The surface that the binder covers is built from helices, strands and loops, and it offers greasy side chains alongside charged ones of both signs. It belongs to glycine cleavage system protein H from an Acidobacteriota bacterium, a protein whose family carries reaction intermediates between the enzymes that break down glycine. The binder is a nanobody, a single antibody domain that makes contact mainly through three loops, CDR1, CDR2 and CDR3. All structures and outcomes here are computed from models and their interface scores; none is measured in an experiment.

Target sequence: MVRPDVDSCLYIWEWSLSRLIDASTSVSRKDPRQTMAGTGQNESSLRYKRARFIAHFPTNRLYAASHFWLQEQTGGTWRIGFTGFAMRMLGEPVELEFQIRSGSDLERGQMVGWIEGFKAVTDLYAPMSGCFKGANPRLDEDLAAVKARPYGKGWLYEMSGKPGRDCVDASGYAALLDETIDRMTGDEA

Starting binder sequence: QVQLQESGGGLVQPGGSLRLSCAASGFTISDYAMGWFRQAPGKEREFVAASLWFLGLRNYADSVKGRFTISTDNAKNTVYLQMNSLNSGDTAVYYCAAAQGDIEDARKEPSQDYWGQGTQVTVSS

Modelled complex:
């Protein structure tokens, strides 16, 4: 198969996953600065604070470096959505299109569609290999839910599959987000 | 030493296409919001397009949406601007630029850390 000249988003997935994997394998300790400096905990979410960003990350799901969350449903099905951070960067959603049919096989990193917000447009990439089960039918009538309830009604699609080691818990995503925010502000060492 | 070098400009008929390239050295484009600006004669420099690769984000000026596409090749450390359906209003010197920050910072001329020297695009009529 000849891939079209899709240059930027696949590199981001591969680069981010590589960095995250390396960090997890080279250090066995908890990252207390990430957790203690800008975050608090409660029963269902992890509070995050760094620079100007304040957020809460549900602890009942996994996260990818590409800023998707993955929440297991029944029957080996996973619900996929954007994090609140991702939606903050995109702004209010304006248009969402899936370019893949239900029942199609997906490879990790494969484009499944795109979303446009007021601030930017981005492609949607599968965070794992598996099978595309379908888009959230609510979004035809309530696209605003993607930003307003990103961890609830605003989920994007469902797929089958098994998340790899590159999908991390809320604390792991907080560590990734520290790196991302530092890059945006020029604070990386 | 940081350098941005644009190429691919030239003379084109209305309705035609051009692809601009911007080769970067001295820094890694995947760490920056890469962008294109343009300046027509007698006008101020204006934003055209930006790509924030590590977040997968793109943004376009309204005047070029649907006609222009920004892309990157990180292996070549190069940013591209594909310009289709060109008209006389697209005549300008096109500049490549790099900024740290989010995608909205990439739209702002004062936020740019580095600038290229520009390449002329002329749409004859």
């Amino acid at each position: 198969m000849v891939r079209p000249d899709v240059d930027s988003c696949l590199y981001i997935w591969e680069w981010s996953l590589s960095r995250l994997i390396d960090a997890s394998t080279s250090v066995s300790r908890k990252d207390p600065r990430q957790t203690m400096a800008g975050t608090g905990q409660n029963e269902s979410s992890l509070r995050y604070k760094r620079a100007r960003f304040i957020a809460h990350f549900p602890t009942n799901r996994l996260y990818a470096a590409s800023h998707f969350w993955l929440q297991e449903q029944t029957g080996g099905t996973w619900r996929i959505g954007f994090t609140g951070f991702a939606m903050r960067m995109l702004g209010e959603p304006v248009e969402l299109e899936f370019q893949i049919r239900s029942g199609s096989d997906l490879e990790r990193g494969q484009m499944v569609g795109w979303i446009e917000g007021f601030k930017a447009v981005t492609d949607l990439y599968a965070p794992m290999s598996g099978c595309f089960k379908g888009a959230n039918p609510r979004l035809d009538e309530d696209l605003a839910a993607v930003k307003a309830r990103p961890y609830g009604k605003g989920w994007l699609y469902e797929m089958s599959g098994k998340p790899g080691r590159d999908c991390v818990d809320a604390s792991g995503y907080a560590a990734l987000l520290d790196e991302t925010i530092d890059r945006m502000t020029g604070d990386e060492a | 030493q940081v350098q941005l070098q644009e190429s691919g400009g030239g003379l084109v008929q209305p309705g035609g296409s051009l692809r601009l390239s911007c080769a970067a050295s001295g820094f890694t484009i995947s760490d920056y919001a890469m962008g294109w600006f343009r300046q027509a004669p007698g006008k101020e420099r204006e934003f055209v397009a930006a790509s924030l690769w590590f977040l997968g984000l793109r943004n376009y000026a309204d005047s070029v949406k649907g006609r222009f596409t920004i892309s990157t090749d990180n292996a070549k450390n190069t940013v591209y601007l594909q310009m289709n359906s060109l008209n006389s209003g697209d005549t300008a010197v096109y500049y490549c630029a790099a900024a740290q920050g989010d995608i909205e910072d990439a739209r702002k001329e004062p936020s740019q850390d580095y600038w290229g020297q520009g390449t002329q695009v002329t749409v004859s009529s």

Residues are numbered sequentially along each chain as shown, so the binder numbers are not from an antibody numbering scheme.

What holds the starting design in place? In the model, CDR2 does much of the work. Binder Phe54, Leu55 and Leu57 lie on a greasy area that includes target Phe85, Met89, Leu90 and Met184. Binder Arg58 forms a salt bridge with target Asp123 and pairs backbone to backbone with target Val121, while the side chain of binder Asn59 hydrogen-bonds to the backbone of target Lys119. In CDR1, binder Asp31 forms a salt bridge with target Arg183. In CDR3, binder Gly101 pairs through its backbone with target Met184, and Ile103 and Glu104 rest against target Lys119. Framework residue Lys65 adds a salt bridge to target Glu116. This design is the first current lead.

## Trial 1: Gly101Ile

What does the mutation Gly101Ile do in CDR3, where glycine is replaced by a large greasy residue?

Result: Gly101Ile is far inferior by the score, and the starting design remains the current lead. Binder Gly101 holds a backbone-to-backbone hydrogen bond with target Met184. With isoleucine, the model no longer gives a placement that can be trusted, so no replacement contact can be read. A likely reason is size: glycine has no side chain, and isoleucine brings a bulky one to a close backbone contact.

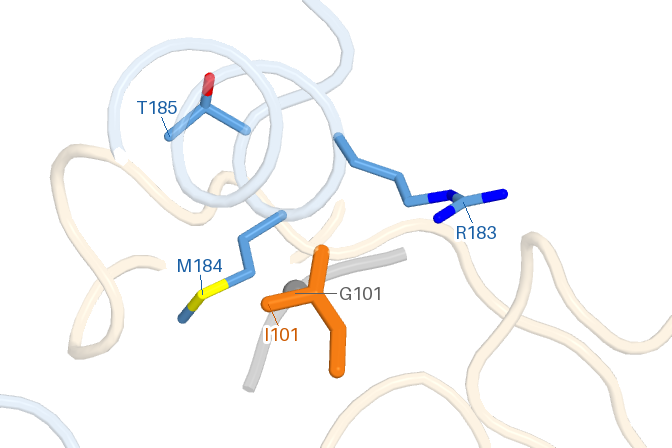
Close-up of Gly101Ile laid onto the earlier design's pose, with the old side chain in gray, the new one in orange and target Arg183, Met184 and Thr185 in blue. Each close-up shows one of several predicted models, with close polar atoms joined by dashes; only those that persist from model to model count as bonds in the text.

## Trial 2: Arg58Asn

How does the interface respond to Arg58Asn in CDR2, a change from a long charged side chain to a short neutral one?

Result: By the score, Arg58Asn is far inferior to the current lead, which stays unchanged. Binder Arg58 makes a salt bridge with target Asp123, touches target Val121 and shares a backbone hydrogen bond with it. The variant has no reliable modelled pose. Asparagine is polar but carries no charge, so the loss of the attraction to Asp123 probably contributes.

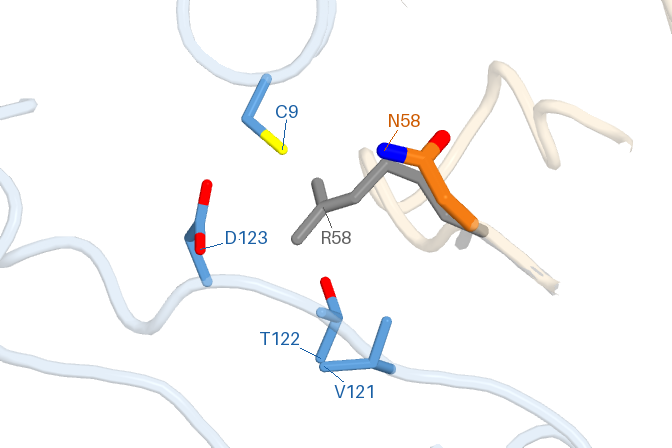
Close-up of Arg58Asn laid onto the earlier design's pose, with target Cys9, Val121, Thr122 and Asp123.

## Trial 3: Trp53Ser and Phe54Trp

What if two neighbours in CDR2 change together, Trp53Ser and Phe54Trp?

Result: The pair is far inferior by the score, so the starting design is still the current lead. Binder Trp53 has no steady contact with the target beforehand, whereas Phe54 lies against target Thr180, Arg183 and Met184. Neither new residue can be placed with confidence. The larger tryptophan may suit position 54 poorly, but the two mutations arrive together and the trial cannot divide the blame.

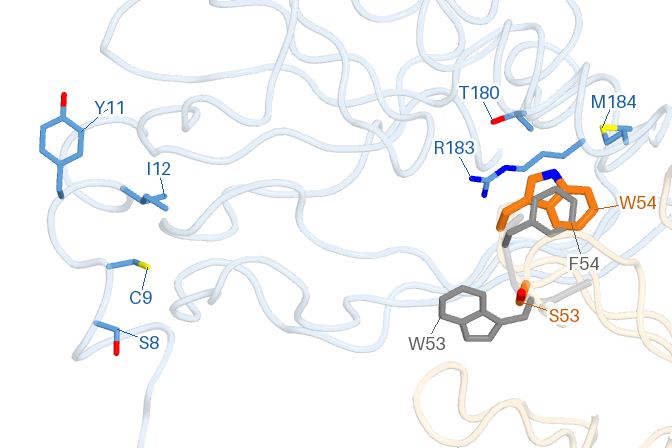
Close-up of Trp53Ser and Phe54Trp, with target Ser8, Cys9, Tyr11, Ile12, Thr180, Arg183 and Met184.

## Trial 4: Phe54Leu

And if position 54 takes a smaller greasy residue through Phe54Leu alone?

Result: Phe54Leu is superior by the score and becomes the current lead. Leucine keeps the contacts with target Arg183 and Met184 but gives up the one with Thr180. Other binder residues gain: Ser30 hydrogen-bonds to target Arg183, Leu55 reaches target Met184, and Asp102 forms a salt bridge with target Arg52. The smaller side chain may let its neighbours settle better, which would make the benefit largely indirect.

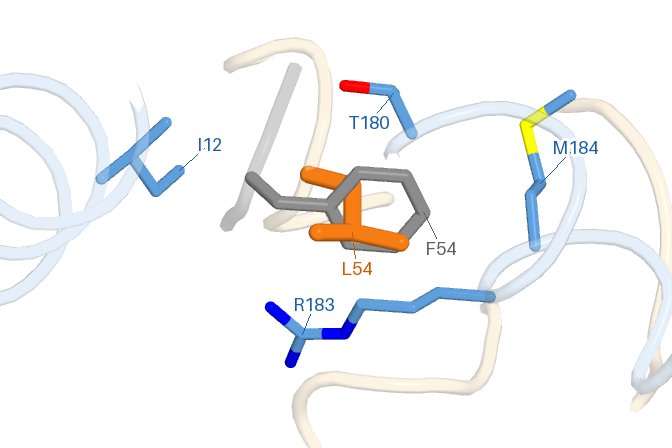
Close-up of Phe54Leu, with target Ile12, Thr180, Arg183 and Met184.

## Trial 5: Arg58Leu

Can a greasy side chain serve at position 58, as Arg58Leu proposes?

Result: Arg58Leu is far inferior by the score, and the design carrying Leu54 stays in front. As before, binder Arg58 has its salt bridge with target Asp123 and its contacts with target Val121. Leucine leaves the model without a dependable pose. It can offer greasy contact but no charge, so the inference from Arg58Asn holds here too: target Asp123 appears to favor a positive partner.

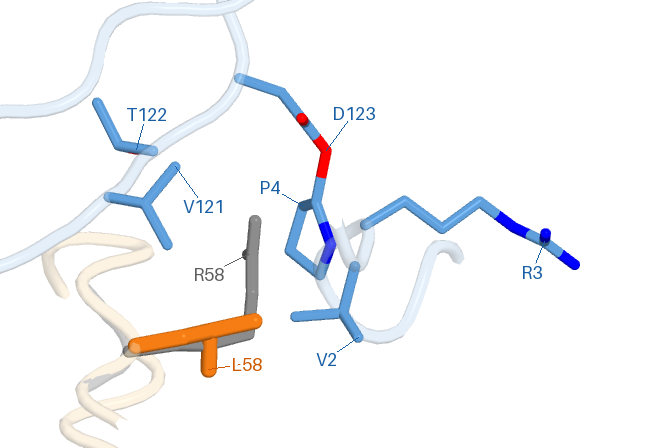
Close-up of Arg58Leu laid onto the earlier design's pose, with target Val2, Arg3, Pro4, Val121, Thr122 and Asp123.

## Trial 6: Arg107Lys and Glu109Pro

What follows from Arg107Lys and Glu109Pro, made together in the later part of CDR3?

Result: Together they are superior by the score, and both are carried forward in the current lead. Yet neither position has a steady contact with the target, before or after. The contacts therefore don't explain the gain, and nothing here shows whether one mutation or both are responsible.

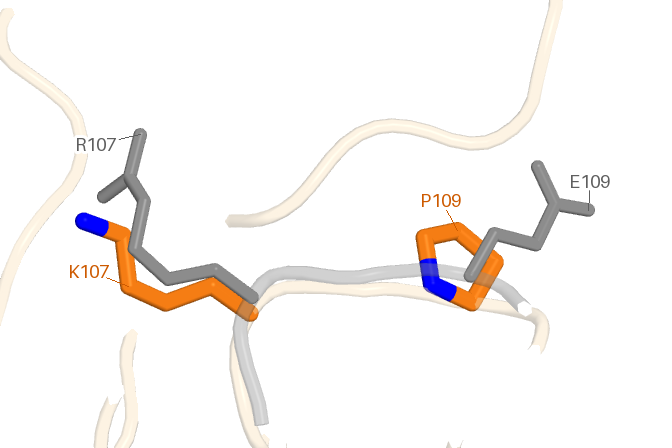
Close-up of Arg107Lys and Glu109Pro, where no target residue is close enough to be drawn.

## Trial 7: Leu54Phe

Does the preference at position 54 change in the new lead when Leu54Phe restores the original residue?

Result: Leu54Phe is inferior by the score, so Leu54 is kept. Phenylalanine regains contact with target Thr180 while still touching Arg183 and Met184. In exchange, binder Ser30 loses its hydrogen bond to target Arg183, and binder Leu55 loses target Met184. This mirrors Phe54Leu and supports the same inference, that the bulkier ring costs more around it than it earns itself.

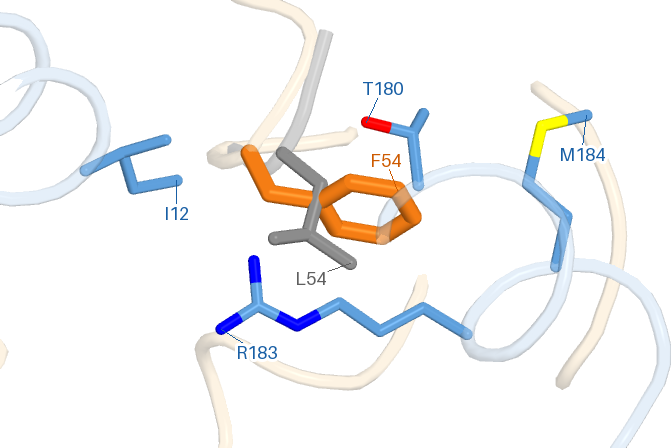
Close-up of Leu54Phe, with the old binder laid onto the new pose and target Ile12, Thr180, Arg183 and Met184.

## Trial 8: Ser30Pro and Leu55Tyr

What do Ser30Pro in CDR1 and Leu55Tyr in CDR2 do as a pair?

Result: This pair is far inferior by the score and is not carried forward. In the current lead, binder Ser30 hydrogen-bonds to target Arg183, and binder Leu55 lies among target His67, Phe85, Met89 and Met184. No trustworthy placement emerges for either new residue. Proline lacks serine's hydroxyl group, and tyrosine is larger and more polar than leucine, so either could do harm; the trial does not separate them.

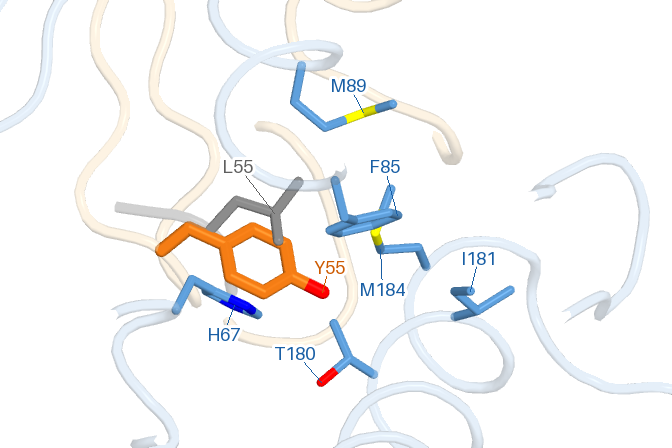
Close-up of Ser30Pro and Leu55Tyr laid onto the earlier design's pose, showing position 55 with target His67, Phe85, Met89, Thr180, Ile181 and Met184.

## Trial 9: Asp102Leu

Would a greasy residue do better beside target methionines, as in Asp102Leu in CDR3?

Result: Asp102Leu is far inferior by the score, leaving the current lead in place. In this lead, binder Asp102 makes only slight contact with target Met89 and Met184, and its earlier salt bridge with target Arg52 is not listed. The variant has no reliable pose. Losing a negative charge near Arg52 may matter, but such faint contacts do not fully account for so large a drop.

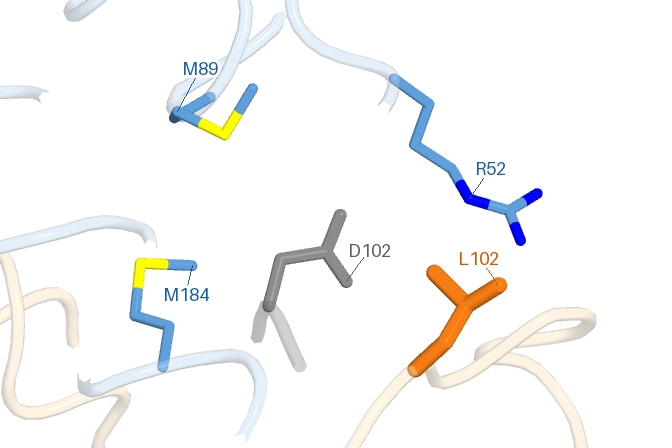
Close-up of Asp102Leu laid onto the earlier design's pose, with target Arg52, Met89 and Met184.

## Trial 10: Leu55Tyr and Arg58Leu

How does the lead fare with Leu55Tyr and Arg58Leu, two mutations within CDR2?

Result: The double mutant is far inferior by the score, and neither mutation is kept. It replaces binder Leu55, which sits on the greasy target area, and binder Arg58, the partner of target Asp123. The model finds no convincing pose. Arg58Leu alone already had an equally severe outcome on an earlier lead, so this trial says little about tyrosine at position 55.

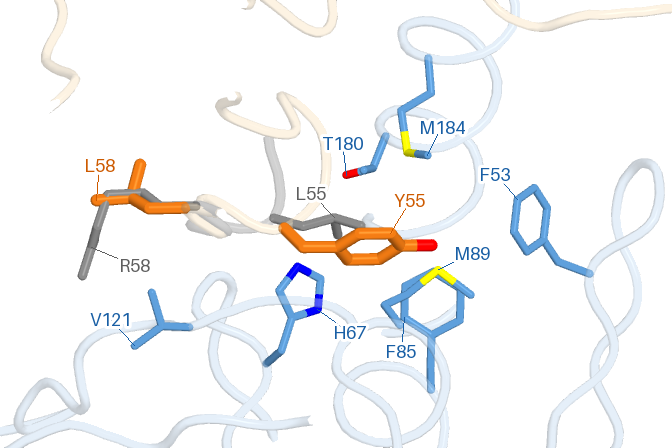
Close-up of Leu55Tyr and Arg58Leu laid onto the earlier design's pose, with target Phe53, His67, Phe85, Met89, Val121, Thr180 and Met184.

## Trial 11: Leu57Ser

What does Leu57Ser do, putting a small polar residue in CDR2?

Result: Leu57Ser is far inferior by the score, and Leu57 stays. Binder Leu57 rests against target Met89, Ala120 and Thr122, and serine yields no pose worth trusting. Serine is smaller and more polar, so it probably cannot replace leucine's greasy contact with Met89 and Ala120.

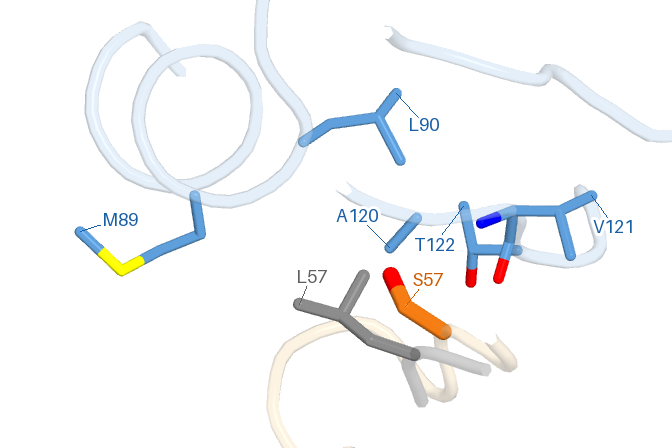
Close-up of Leu57Ser laid onto the earlier design's pose, with target Met89, Leu90, Ala120, Val121 and Thr122.

## Trial 12: Arg58Phe and Asp102Ser

Can an aromatic ring stand in at position 58 when Arg58Phe is joined by Asp102Ser?

Result: The combination is far inferior by the score, so the current lead does not change. Binder Arg58 again starts with its salt bridge to target Asp123 and its contacts with Val121, and binder Asp102 with only faint contacts to target Met89 and Met184. Neither replacement is confidently placed. Both mutations remove a charge, and their separate effects remain unknown.

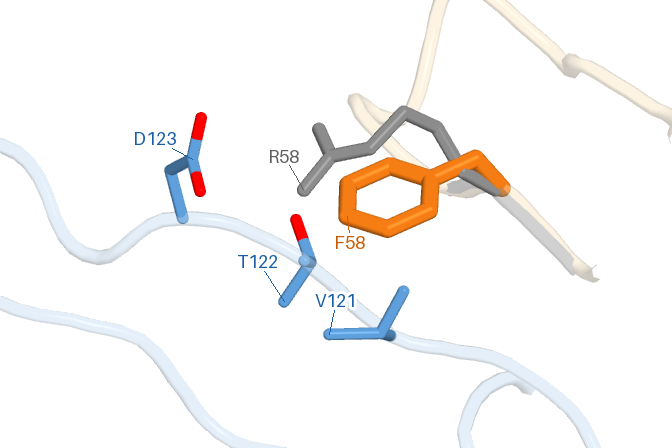
Close-up of Arg58Phe, made together with Asp102Ser, laid onto the earlier design's pose with target Val121, Thr122 and Asp123.

## Trial 13: Leu54Gly and Gln100Glu

What happens when Leu54Gly strips a side chain from CDR2 while Gln100Glu adds a negative charge to CDR3?

Result: The two together are far inferior by the score and are dropped. Binder Leu54 touches target Arg183 and Met184; binder Gln100 only grazes target Met184, Thr185 and Gly186. The variant has no dependable pose. Glycine removes all of leucine's greasy contact, a plausible source of harm, though the part played by Glu100 cannot be isolated.

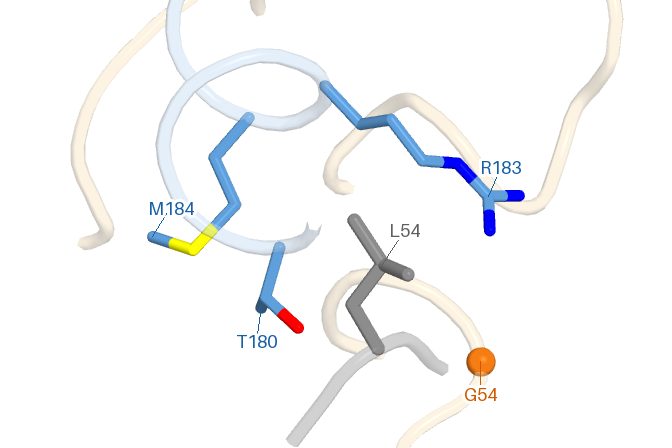
Close-up of Leu54Gly, made together with Gln100Glu, laid onto the earlier design's pose with target Thr180, Arg183 and Met184.

## Trial 14: Gln100Arg

And what does a positive charge bring at the same CDR3 position, through Gln100Arg?

Result: Gln100Arg is superior by the score and becomes part of the current lead. In place of glutamine's slight contacts, the arginine side chain hydrogen-bonds to the backbone of target Arg183 and rests against target Gly186. One new feature looks unfavorable: binder Asp31 now lies close to target Glu188, which has the same charge. The longer side chain's firmer contacts probably outweigh that.

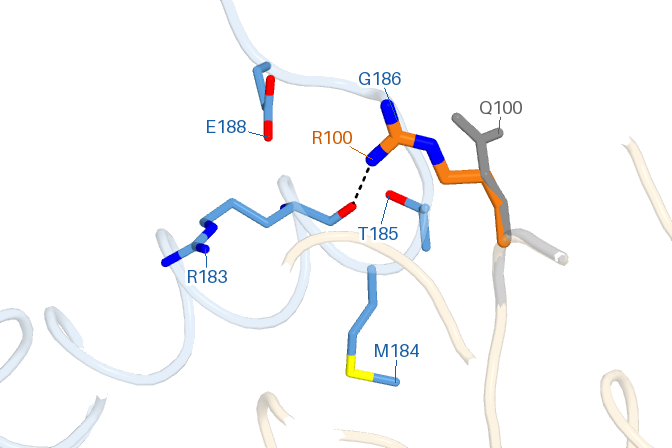
Close-up of Gln100Arg, with the old binder laid onto the new pose and target Arg183, Met184, Thr185, Gly186 and Glu188.

## Trial 15: Leu54Phe and Lys108Ser

With Arg100 in place, how do Leu54Phe and Lys108Ser perform together?

Result: The pair is inferior by the score, and the current lead keeps Leu54 and Lys108. Phenylalanine exchanges contact with target Ile12 for Thr180 while retaining Arg183 and Met184. Elsewhere, binder Ser30 loses its hydrogen bond to target Arg183, Trp53 loses target Tyr11 and Leu55 loses target Met184. Position 108 has no steady contact either way. The pattern resembles the earlier Leu54Phe trial, but the share due to Lys108Ser is untested.

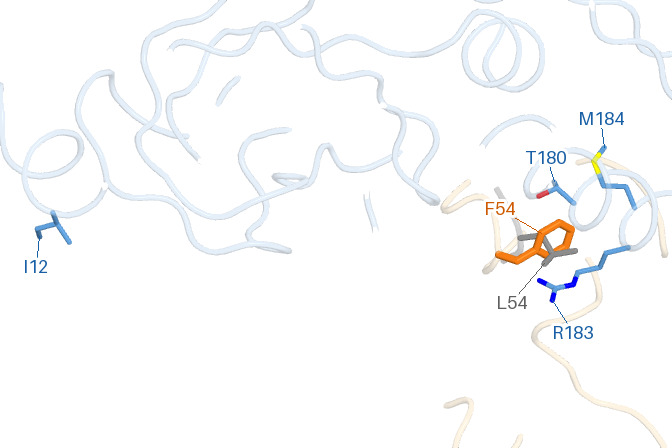
Close-up of Leu54Phe, made together with Lys108Ser, with target Ile12, Thr180, Arg183 and Met184.

## Trial 16: Asp102Leu

Is Asp102Leu any different now that the current lead shows a salt bridge at this position?

Result: Asp102Leu is again far inferior by the score, and Asp102 remains. Here binder Asp102 pairs with target Arg52, and the leucine variant has no reliable pose. Leucine cannot form a salt bridge, so losing that attraction is a reasonable, if partial, explanation.

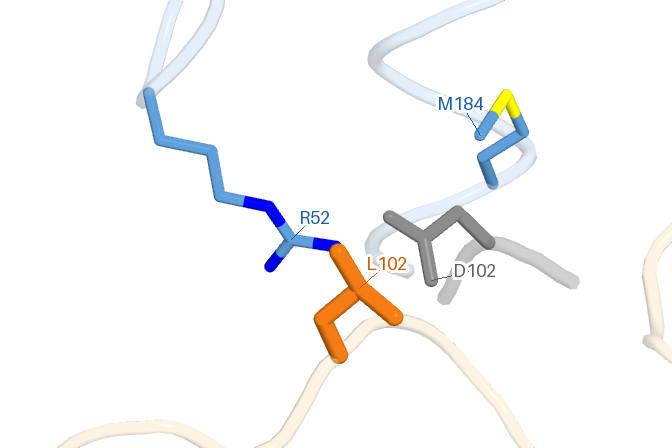
Close-up of Asp102Leu laid onto the earlier design's pose, with target Arg52 and Met184.

## Trial 17: Leu54Phe and Asp102Leu

Does Asp102Leu behave differently when Leu54Phe accompanies it?

Result: The double mutant is inferior by the score, though by less than the far inferior Asp102Leu alone. The binder adopts a different modelled pose. Phe54 now touches target His67, Phe85, Met89, Thr180 and Met184, while Leu102 meets Met184 through both its side chain and a backbone hydrogen bond. The salt bridge to target Arg52 is gone. The added greasy contact may recover some ground, but with the whole pose altered, no single cause can be assigned.

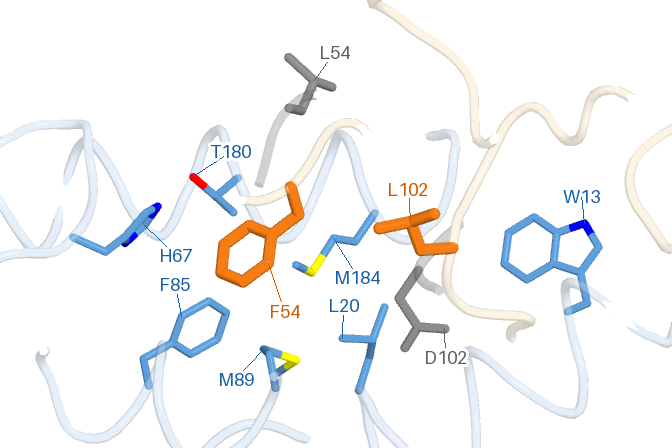
Close-up of Leu54Phe and Asp102Leu, with the old binder laid onto the new pose and target Trp13, Leu20, His67, Phe85, Met89, Thr180 and Met184.

## Trial 18: Ile29Val

Does trimming a greasy CDR1 residue through Ile29Val matter?

Result: Ile29Val is neither superior nor inferior by the score; it is about level, and the current lead stands. Position 29 has no steady contact with the target before or after. Isoleucine and valine are also close in size and character, so a negligible effect is unsurprising.

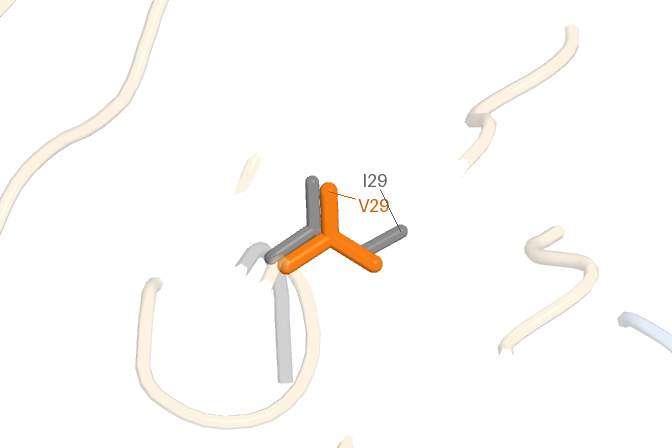
Close-up of Ile29Val, where no target residue is close enough to be drawn.

## The final design

Which design stands at the end? The best is the one carrying Phe54Leu, Gln100Arg, Arg107Lys and Glu109Pro. It is far superior to the starting design by the score, and its modelled interface is confident.

Final binder sequence: QVQLQESGGGLVQPGGSLRLSCAASGFTISDYAMGWFRQAPGKEREFVAASLWLLGLRNYADSVKGRFTISTDNAKNTVYLQMNSLNSGDTAVYYCAAARGDIEDAKKPPSQDYWGQGTQVTVSS

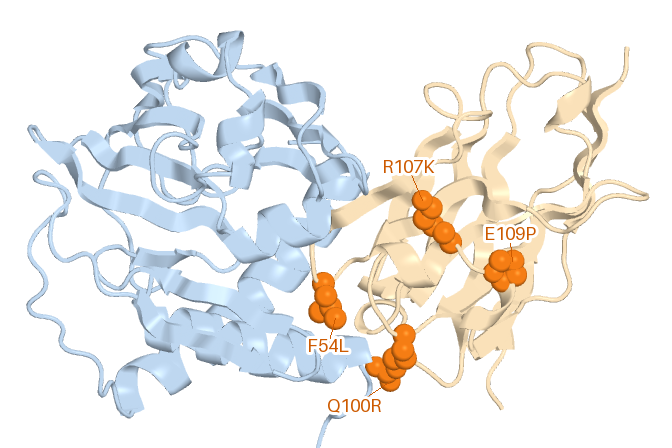
The whole final complex, with the target in pale blue, the binder in pale orange and the side chains that differ from the start as orange spheres.

## What this target wants from a binder

Which positions carry the interface, and what does each need? The predictions favor a greasy CDR2. Leucine at binder position 54 outranks phenylalanine in both directions when changed alone. Tryptophan and glycine also fare badly there, but only alongside other mutations. Leu57 should stay greasy, since serine alone is far inferior. Leu55 fits the same greasy target area, although tyrosine was tried only in pairs, so its own effect is uncertain.

Where does charge matter? Arginine at position 58 is strongly favored opposite target Asp123: asparagine and leucine each fail alone, and phenylalanine fails in a pair. Asp102 is favored near target Arg52, with the caution that its contacts vary between leads and that leucine is less damaging when the pose shifts. At position 100, a long, positively charged arginine is preferred to glutamine, while glutamate remains unresolved because it came with another mutation.

What should be avoided? Bulk at Gly101 is a clear risk, judging by isoleucine, because the backbone there meets target Met184. Ser30 is worth keeping for its hydrogen bond to target Arg183, though proline was never tested alone. Away from the contacts, Ile29Val is neutral, while Arg107Lys and Glu109Pro help as a pair for reasons the interface does not reveal. Binder Asn59, Lys65, Ile103 and Glu104 also touch the target throughout the modelled story from start to finish, but no mutation tests them, so their importance remains an expectation.